# Tuning a helical minibinder against a bacterial protein phosphatase

The target was a protein phosphatase from unclassified Betaproteobacteria, possibly a single domain of it.

Target sequence: MRNDPSHTTRKETRLDWITREIAIGNCDDAVRLDGLRNAGIAGILSLTGWPNSANNIHGIDWRCVELIDGEGNDVIRLQQAVWHLHELVTTRGTVLVHCMEGVSRSPLVVASYLADTAGRAFDDCLREVAQSRGRLNIQPGLLDLRRAYEAAIQPHERISELALRSALPLASE

Starting binder, 75 residues: MSPEELKSSDLTNEEKAEAIVEMAIEGASEEEIKEYLRAIKDNPEAMMEAFFHVKKEVEDGEEKAELVREVADER

Computed backbone of the complex, before any changes:
């Protein structure tokens, strides 16, 4: 028997805009492709592992960087997420960042983007996200991920094409 | 319900995805699940719903969500 009644009666979901360019949503927001296009969303960064590869779906540039909602993420995954968000904002303009619920992984990535692009403290950027998205529920392991990322990735490397080289398998050398 | 019946049904995208979730919960084989996913593969919204709902609701959801990705990438 199902214990999740929201599956049959899900009513209204709404994107929360963190900046003029970046919104956060959940997985239900992400499946409403015509609505997203009508709202002007031209890029999506999914942190859930769908789609399997970057694609244009219904005229939207989709990027995926899968994050575990908790411990176990490589710092490179956060670096990739931030870089792809930067690329989407600069090339498409208006971007949805989503995970399953929109309260943990997405806030982490958007706050990281804001911190890294402007040289701001992450905690200040996270508070900015919370003001727009409301109460967040970021898993402690993701906060540990941000701290490990700051220790391992120097500021000049954070918005950098190096994120792509670290992510791609290289020929031997 | 057969894969053909799922494909031609008047179920919503969410309801089609929930049928896949129910199969996974009830222990259907990987090949049986893939057969039903192939039946709805030309409906990207139903496939996305299936991916998200399987990942959220099924005990081995990460493994089963991988089946959705595998079918989506078939040609």
């Amino acid at each position: 028997m199902r214990n999740d009644p929201s599956h049959t009666t899900r009513k209204e979901t709404r994107l929360d805009w963190i900046t003029r360019e970046i919104a956060i949503g959940n997985c239900d927001d992400a499946v409403r492709l015509d609505g997203l296009r009508n709202a002007g969303i031209a890029g999506i960064l999914s942190l859930t592992g769908w789609p399997n590869s970057a694609n244009n779906i219904h005229g939207i540039d989709w990027r995926c960087v899968e994050l575990i909602d908790g411990e176990g993420n490589d710092v490179i995954r956060l670096q990739q997420a931030v870089w792809h968000l930067h690329e989407l904002v600069t090339t498409r303009g208006t971007v949805l960042v989503h995970c399953m619920e929109g309260v943990s992984r997405s806030p982490l990535v958007v706050a990281s983007y804001l911190a890294d692009t402007a040289g701001r403290a992450f905690d200040d950027c996270l508070r900015e996200v919370a003001q727009s998205r409301g109460r967040l529920n970021i898993q402690p392991g993701l906060l540990d991920l941000r701290r490990a990322y700051e220790a391992a990735i120097q500021p000049h490397e954070r918005i950098s094409e190096l994120a792509l080289r670290s992510a791609l398998p290289l020929a031997s050398e | 319900m057969s894969p053909e019946e799922l494909k031609s049904s008047d179920l919503t995208n969410e309801e089609k995805a929930e049928a896949i979730v129910e199969m996974a919960i009830e222990g259907a084989s990987e090949e049986e699940i893939k057969e039903y996913l192939r039946a709805i593969k030309d409906n990207p919204e139903a496939m996305m719903e299936a991916f998200f709902h399987v990942k959220k609701e099924v005990e081995d959801g990460e493994e089963k969500a991988e089946l959705v990705r595998e079918v989506a990438d078939e040609r």

The site on the target combined a loop carrying T48, G49 and W50 with helical C27 and V31 and strand residues W62 and H98. The binder met it mainly through helices 4 and 5.

Nothing was measured in the lab: all structures were computed, and each effect was judged from the predicted interface. Each trial started from, and was compared with, the best design so far, called the reference.

## Trial 1: V to W at position 21, M to V at 48, H to Q at 53

These substitutions made for a worse predicted binder. On helix 4, M48 had touched target V31, W50 and W62, and the shorter valine no longer reached W62. Binder R69 also lost its salt bridge to target E66. Positions 21 and 53 made no steady contact, so lost reach at 48 seemed the likeliest cause.

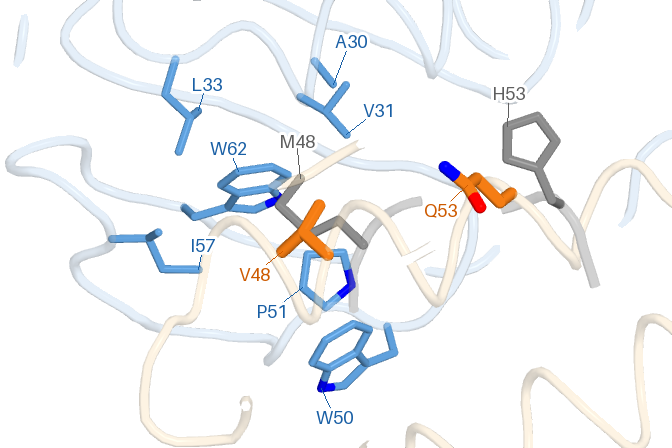
M to V at 48 and H to Q at 53, with old side chains gray, new ones orange, and target residues including V31, W50 and W62 blue. Here and below, any dashes link polar atoms that lie close in one sampled model; only those that persist from model to model count as bonds in the text.

## Trial 2: E to D at position 45, K to R at 55, V to A at 68

Under these substitutions, predicted binding was far worse. Binder K55 had bonded to the target's T48 backbone and E66, V68 had rested on target W50, and E45 had only grazed the surface. The variant could not be placed reliably, leaving the cause open, although alanine would offer W50 less cover.

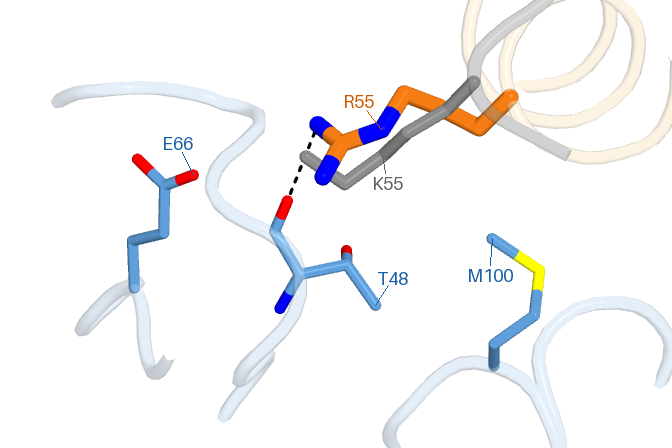
K to R at 55, with target T48, E66 and M100.

## Trial 3: E to I at position 18, K to R at 55, A to M at 72

With these changes, the complex was expected to form less readily. Binder E18 had touched target R2, and A72 had sat against target W50. Methionine may have crowded that ring, or arginine disturbed the bonds of K55, but no dependable pose emerged to check either idea.

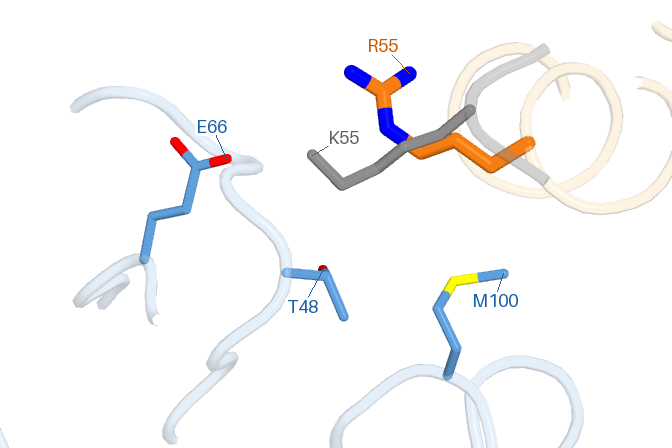
K to R at 55, beside target T48, E66 and M100.

## Trial 4: M to L at position 48, E to I at 49, H to N at 53

Predicted affinity turned out higher, and this design became the reference. In a shifted pose, L48 kept target W50 and W62 and traded V31 for I57. I49 met target V31 as glutamate had, plausibly a better match for a nonpolar neighbour. N53 made no steady contact. On helix 5, D73 gained a hydrogen bond to target S53, while V68 and R69 came off W50. No single substitution could be credited.

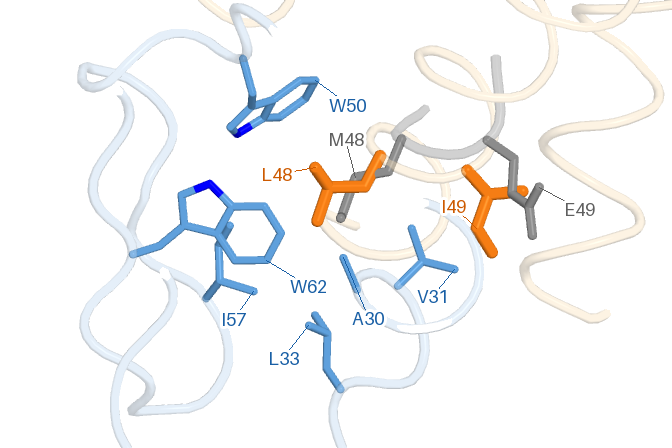
M to L at 48 and E to I at 49, with target V31, W50, I57 and W62.

## Trial 5: E to K at position 45, L to F at 48, F to Y at 52

The combination made for a far worse predicted binder. E45 had touched target L33, and F52 had nestled among target C27, V31, T48 and H98. Enlarging both 48 and 52 may have overfilled the interface, but without a reliable pose the charge reversal also remained suspect.

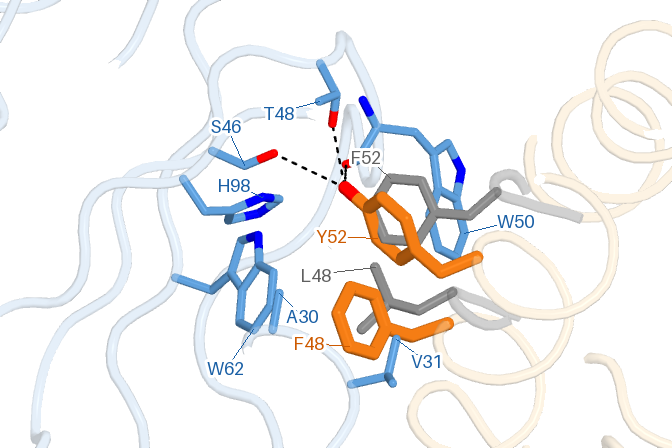
F to Y at 52 and L to F at 48, with target V31, T48, W62 and H98.

## Trial 6: R to F at position 69

Under R to F at position 69 alone, modelled binding was worse. This helix 5 arginine had hydrogen-bonded to the target's G49 backbone, touched P51 and paired with E66. Phenylalanine can make neither polar bond and merely brushed target W50, which probably explained the loss.

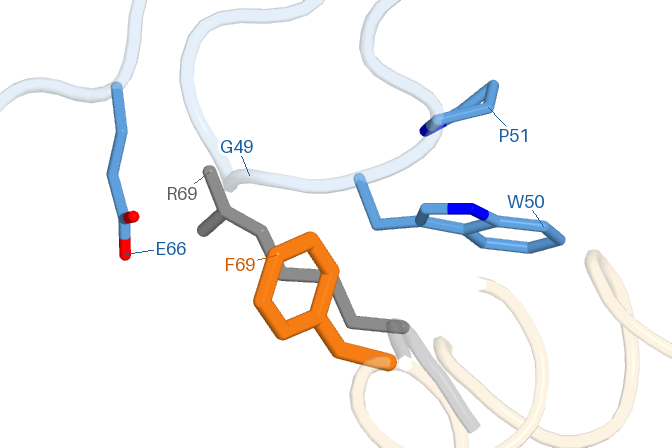
R to F at 69, with target G49, W50, P51 and E66.

## Trial 7: P to F at position 44, L to M at 48, F to V at 52

So altered, the binder was predicted to form its complex far less readily. P44 had leaned on target I57, and the new contacts could not be established. Methionine at 48 had been tolerated at the start, so suspicion fell on added bulk at 44 or the missing ring at 52.

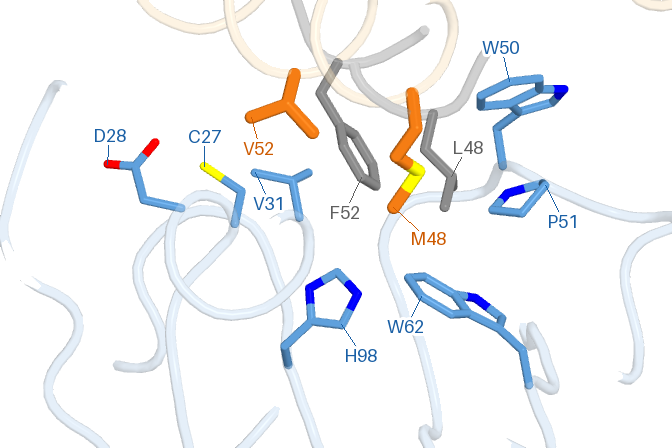
F to V at 52 and L to M at 48, with target C27, V31, W50 and H98.

## Trial 8: F to Y at position 52

Computed affinity following F to Y at position 52 turned out lower. Tyrosine kept all the old neighbours and added target M100 and a hydrogen bond to T48, while binder F51 lost target G49. The contacts did not readily explain the decline; perhaps burying a hydroxyl cost more than its bond repaid.

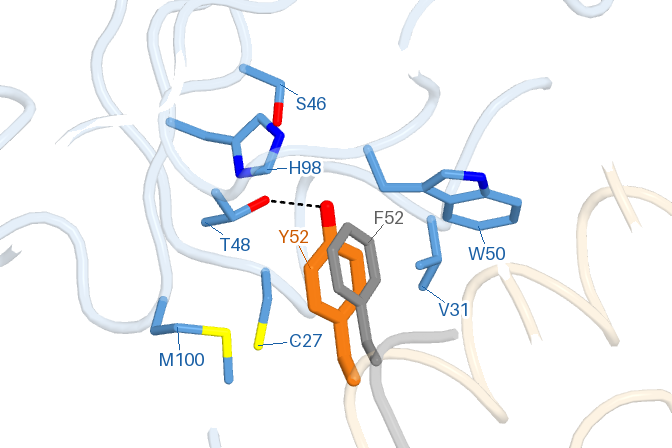
F to Y at 52, with target C27, V31, T48, H98 and M100.

## Trial 9: E to I at position 45, L to V at 48, K to R at 55

This set made for a worse binder in the prediction. I45 extended from target L33 to I57 and H58, while V48 exchanged target I57 for P51. R55 kept target M100 and bonded to the T48 backbone, but lay near target R105. Charge repulsion or the smaller residue at 48 may have outweighed the gains.

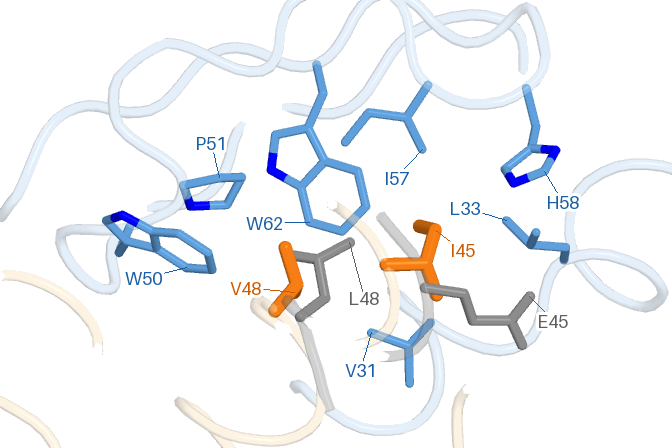
L to V at 48 and E to I at 45, with target L33, P51, I57 and H58.

## Trial 10: E to D at position 14, F to Y at 51, E to D at 62

Under these substitutions, predicted binding was better, and all were carried into the new reference. On helix 2, D14 formed a salt bridge with target R32, where glutamate had made no steady contact. Y51 kept target W50 but lost G49, and position 62 stayed unengaged. The pose shifted, moving binder L48 from target I57 onto V31 and L33. The salt bridge was an attractive explanation, but was not tested alone.

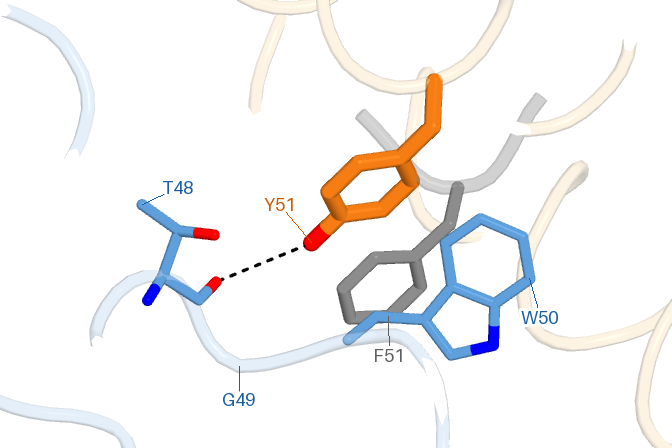
F to Y at 51, with target T48, G49 and W50.

## Trial 11: M to R at position 47, E to Q at 57, D to Q at 73

After these changes, the complex was expected to form less readily. Position 47 lost a glancing contact with target W50, Q73 only skimmed target G49 and N52, and 57 remained unengaged. Such marginal contacts explained little, though binder F52 also slipped off target T48.

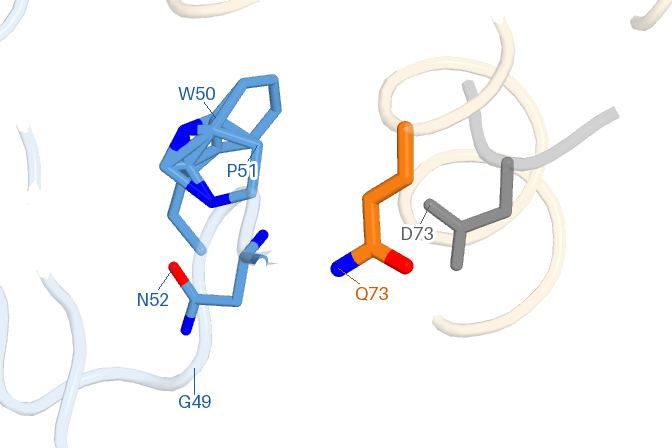
D to Q at 73, with target G49, W50, P51 and N52.

## Trial 12: D to E at position 14, Y to F at 51, R to K at 69

Predicted affinity came out lower. F51 and K69 still met target W50, but E14 lost the bridge to target R32 and K69 lacked the bond to the G49 backbone. The pose shifted, taking binder F52 and K56 off target M100. Preserving charge apparently did not preserve the bonding geometry.

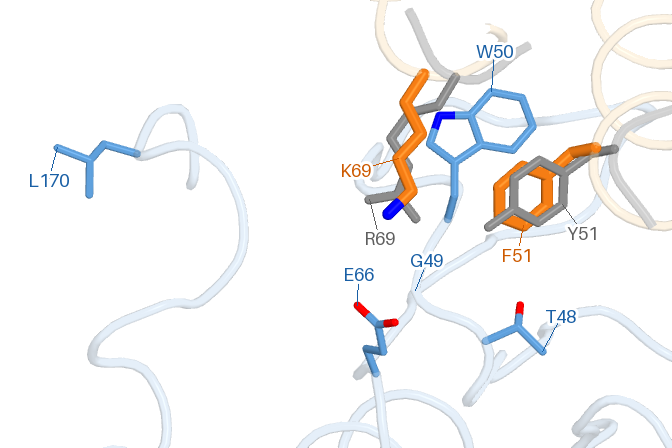
R to K at 69 and Y to F at 51, with target G49, W50 and E66.

## Trial 13: E to Y at position 18

E to Y at position 18 made for an essentially unchanged predicted binder, and the reference stood. Neither side chain on helix 2 held a steady target contact, which probably explained the indifference.

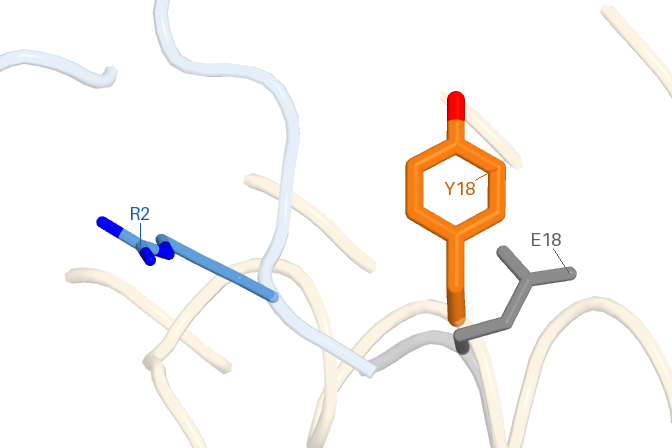
E to Y at 18, with target R2.

## Trial 14: L to I at position 48, K to T at 56, R to W at 69

Under this combination, modelled binding was far worse. L48 had occupied the hydrophobic patch around target W62, K56 had touched target C27 and M100 and paired with D28, and R69 had held the target's G49 backbone. No trustworthy pose resulted. Threonine cannot form a salt bridge, but any of the substitutions could have contributed.

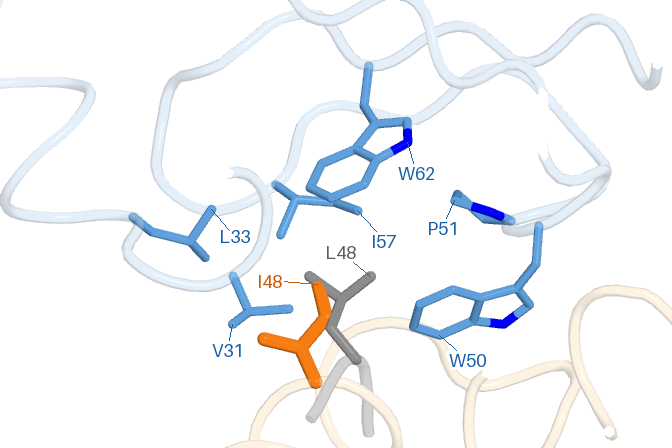
L to I at 48, with target V31, L33, W50, P51 and W62.

## Trial 15: V to F at position 68

With V to F at position 68, the complex was predicted to form more readily, and this became the reference. Both side chains met target W50 from helix 5, but the aromatic ring presumably covered the indole more fully. Binder M47 also settled against W50 as L48 left it.

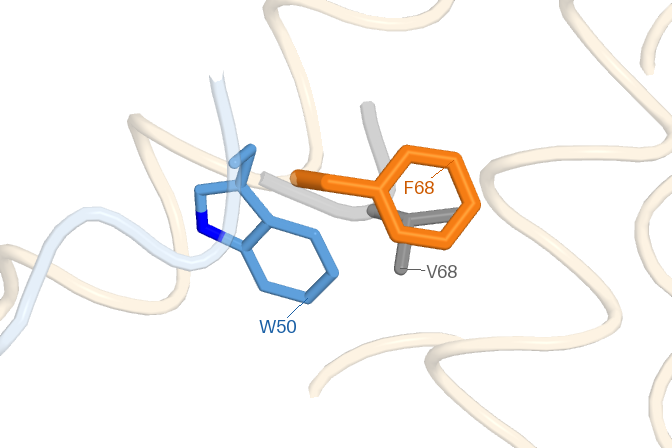
V to F at 68, with target W50.

## Trial 16: L to F at position 48, I to F at 49, E to L at 57

Computed affinity turned out far lower. L48 and I49 had both pressed on target V31, while E57 had scarcely reached target R2. Adjacent rings may have been too bulky here, though the variant's placement was too uncertain to tell.

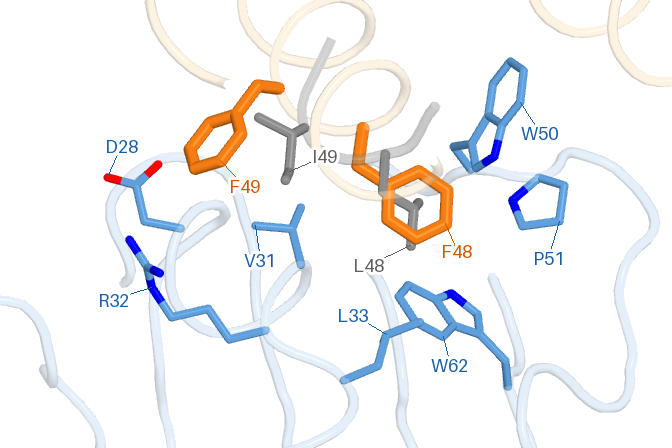
L to F at 48 and I to F at 49, with target V31, L33 and W62.

## What the target wants from a binder

The best design came from trial 15, retained the substitutions of trials 4 and 10, and was predicted to bind far better than the start.

Final sequence: MSPEELKSSDLTNDEKAEAIVEMAIEGASEEEIKEYLRAIKDNPEAMLIAYFNVKKEVEDGDEKAELFREVADER

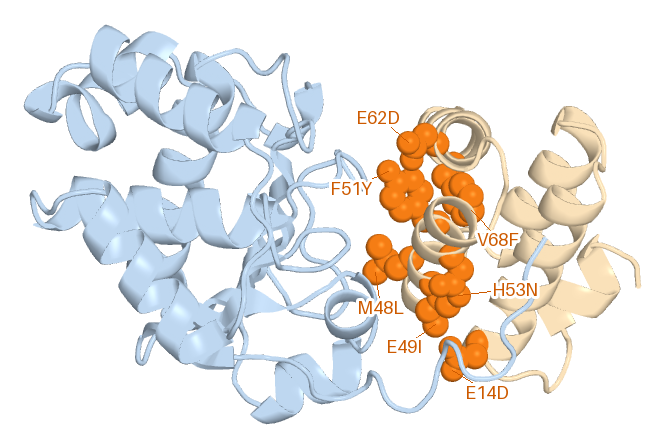
The final complex, with the target pale blue, the binder pale orange and side chains differing from the start as orange spheres.

The predictions favored a hydrophobic centre on helix 4: leucine at 48 against target V31, L33, P51 and W62, isoleucine at 49 on V31, and phenylalanine at 52 among C27, V31, T48, H98 and M100. They favored surrounding target W50 with binder M47, Y51, F68 and A72, with the ring at 68 the only gain shown in isolation.

Around that centre, they favored arginine at 69 for the target's G49 backbone and E66, aspartate at 14 for R32, and lysines at 55 and 56 along M100, the latter pairing with D28.

The clearest things to avoid were tyrosine at 52 and phenylalanine at 69, each unfavorable alone. Phenylalanine or valine at 48 and arginine at 55 recurred in poorer predictions, but always alongside other substitutions, so those warnings were less certain.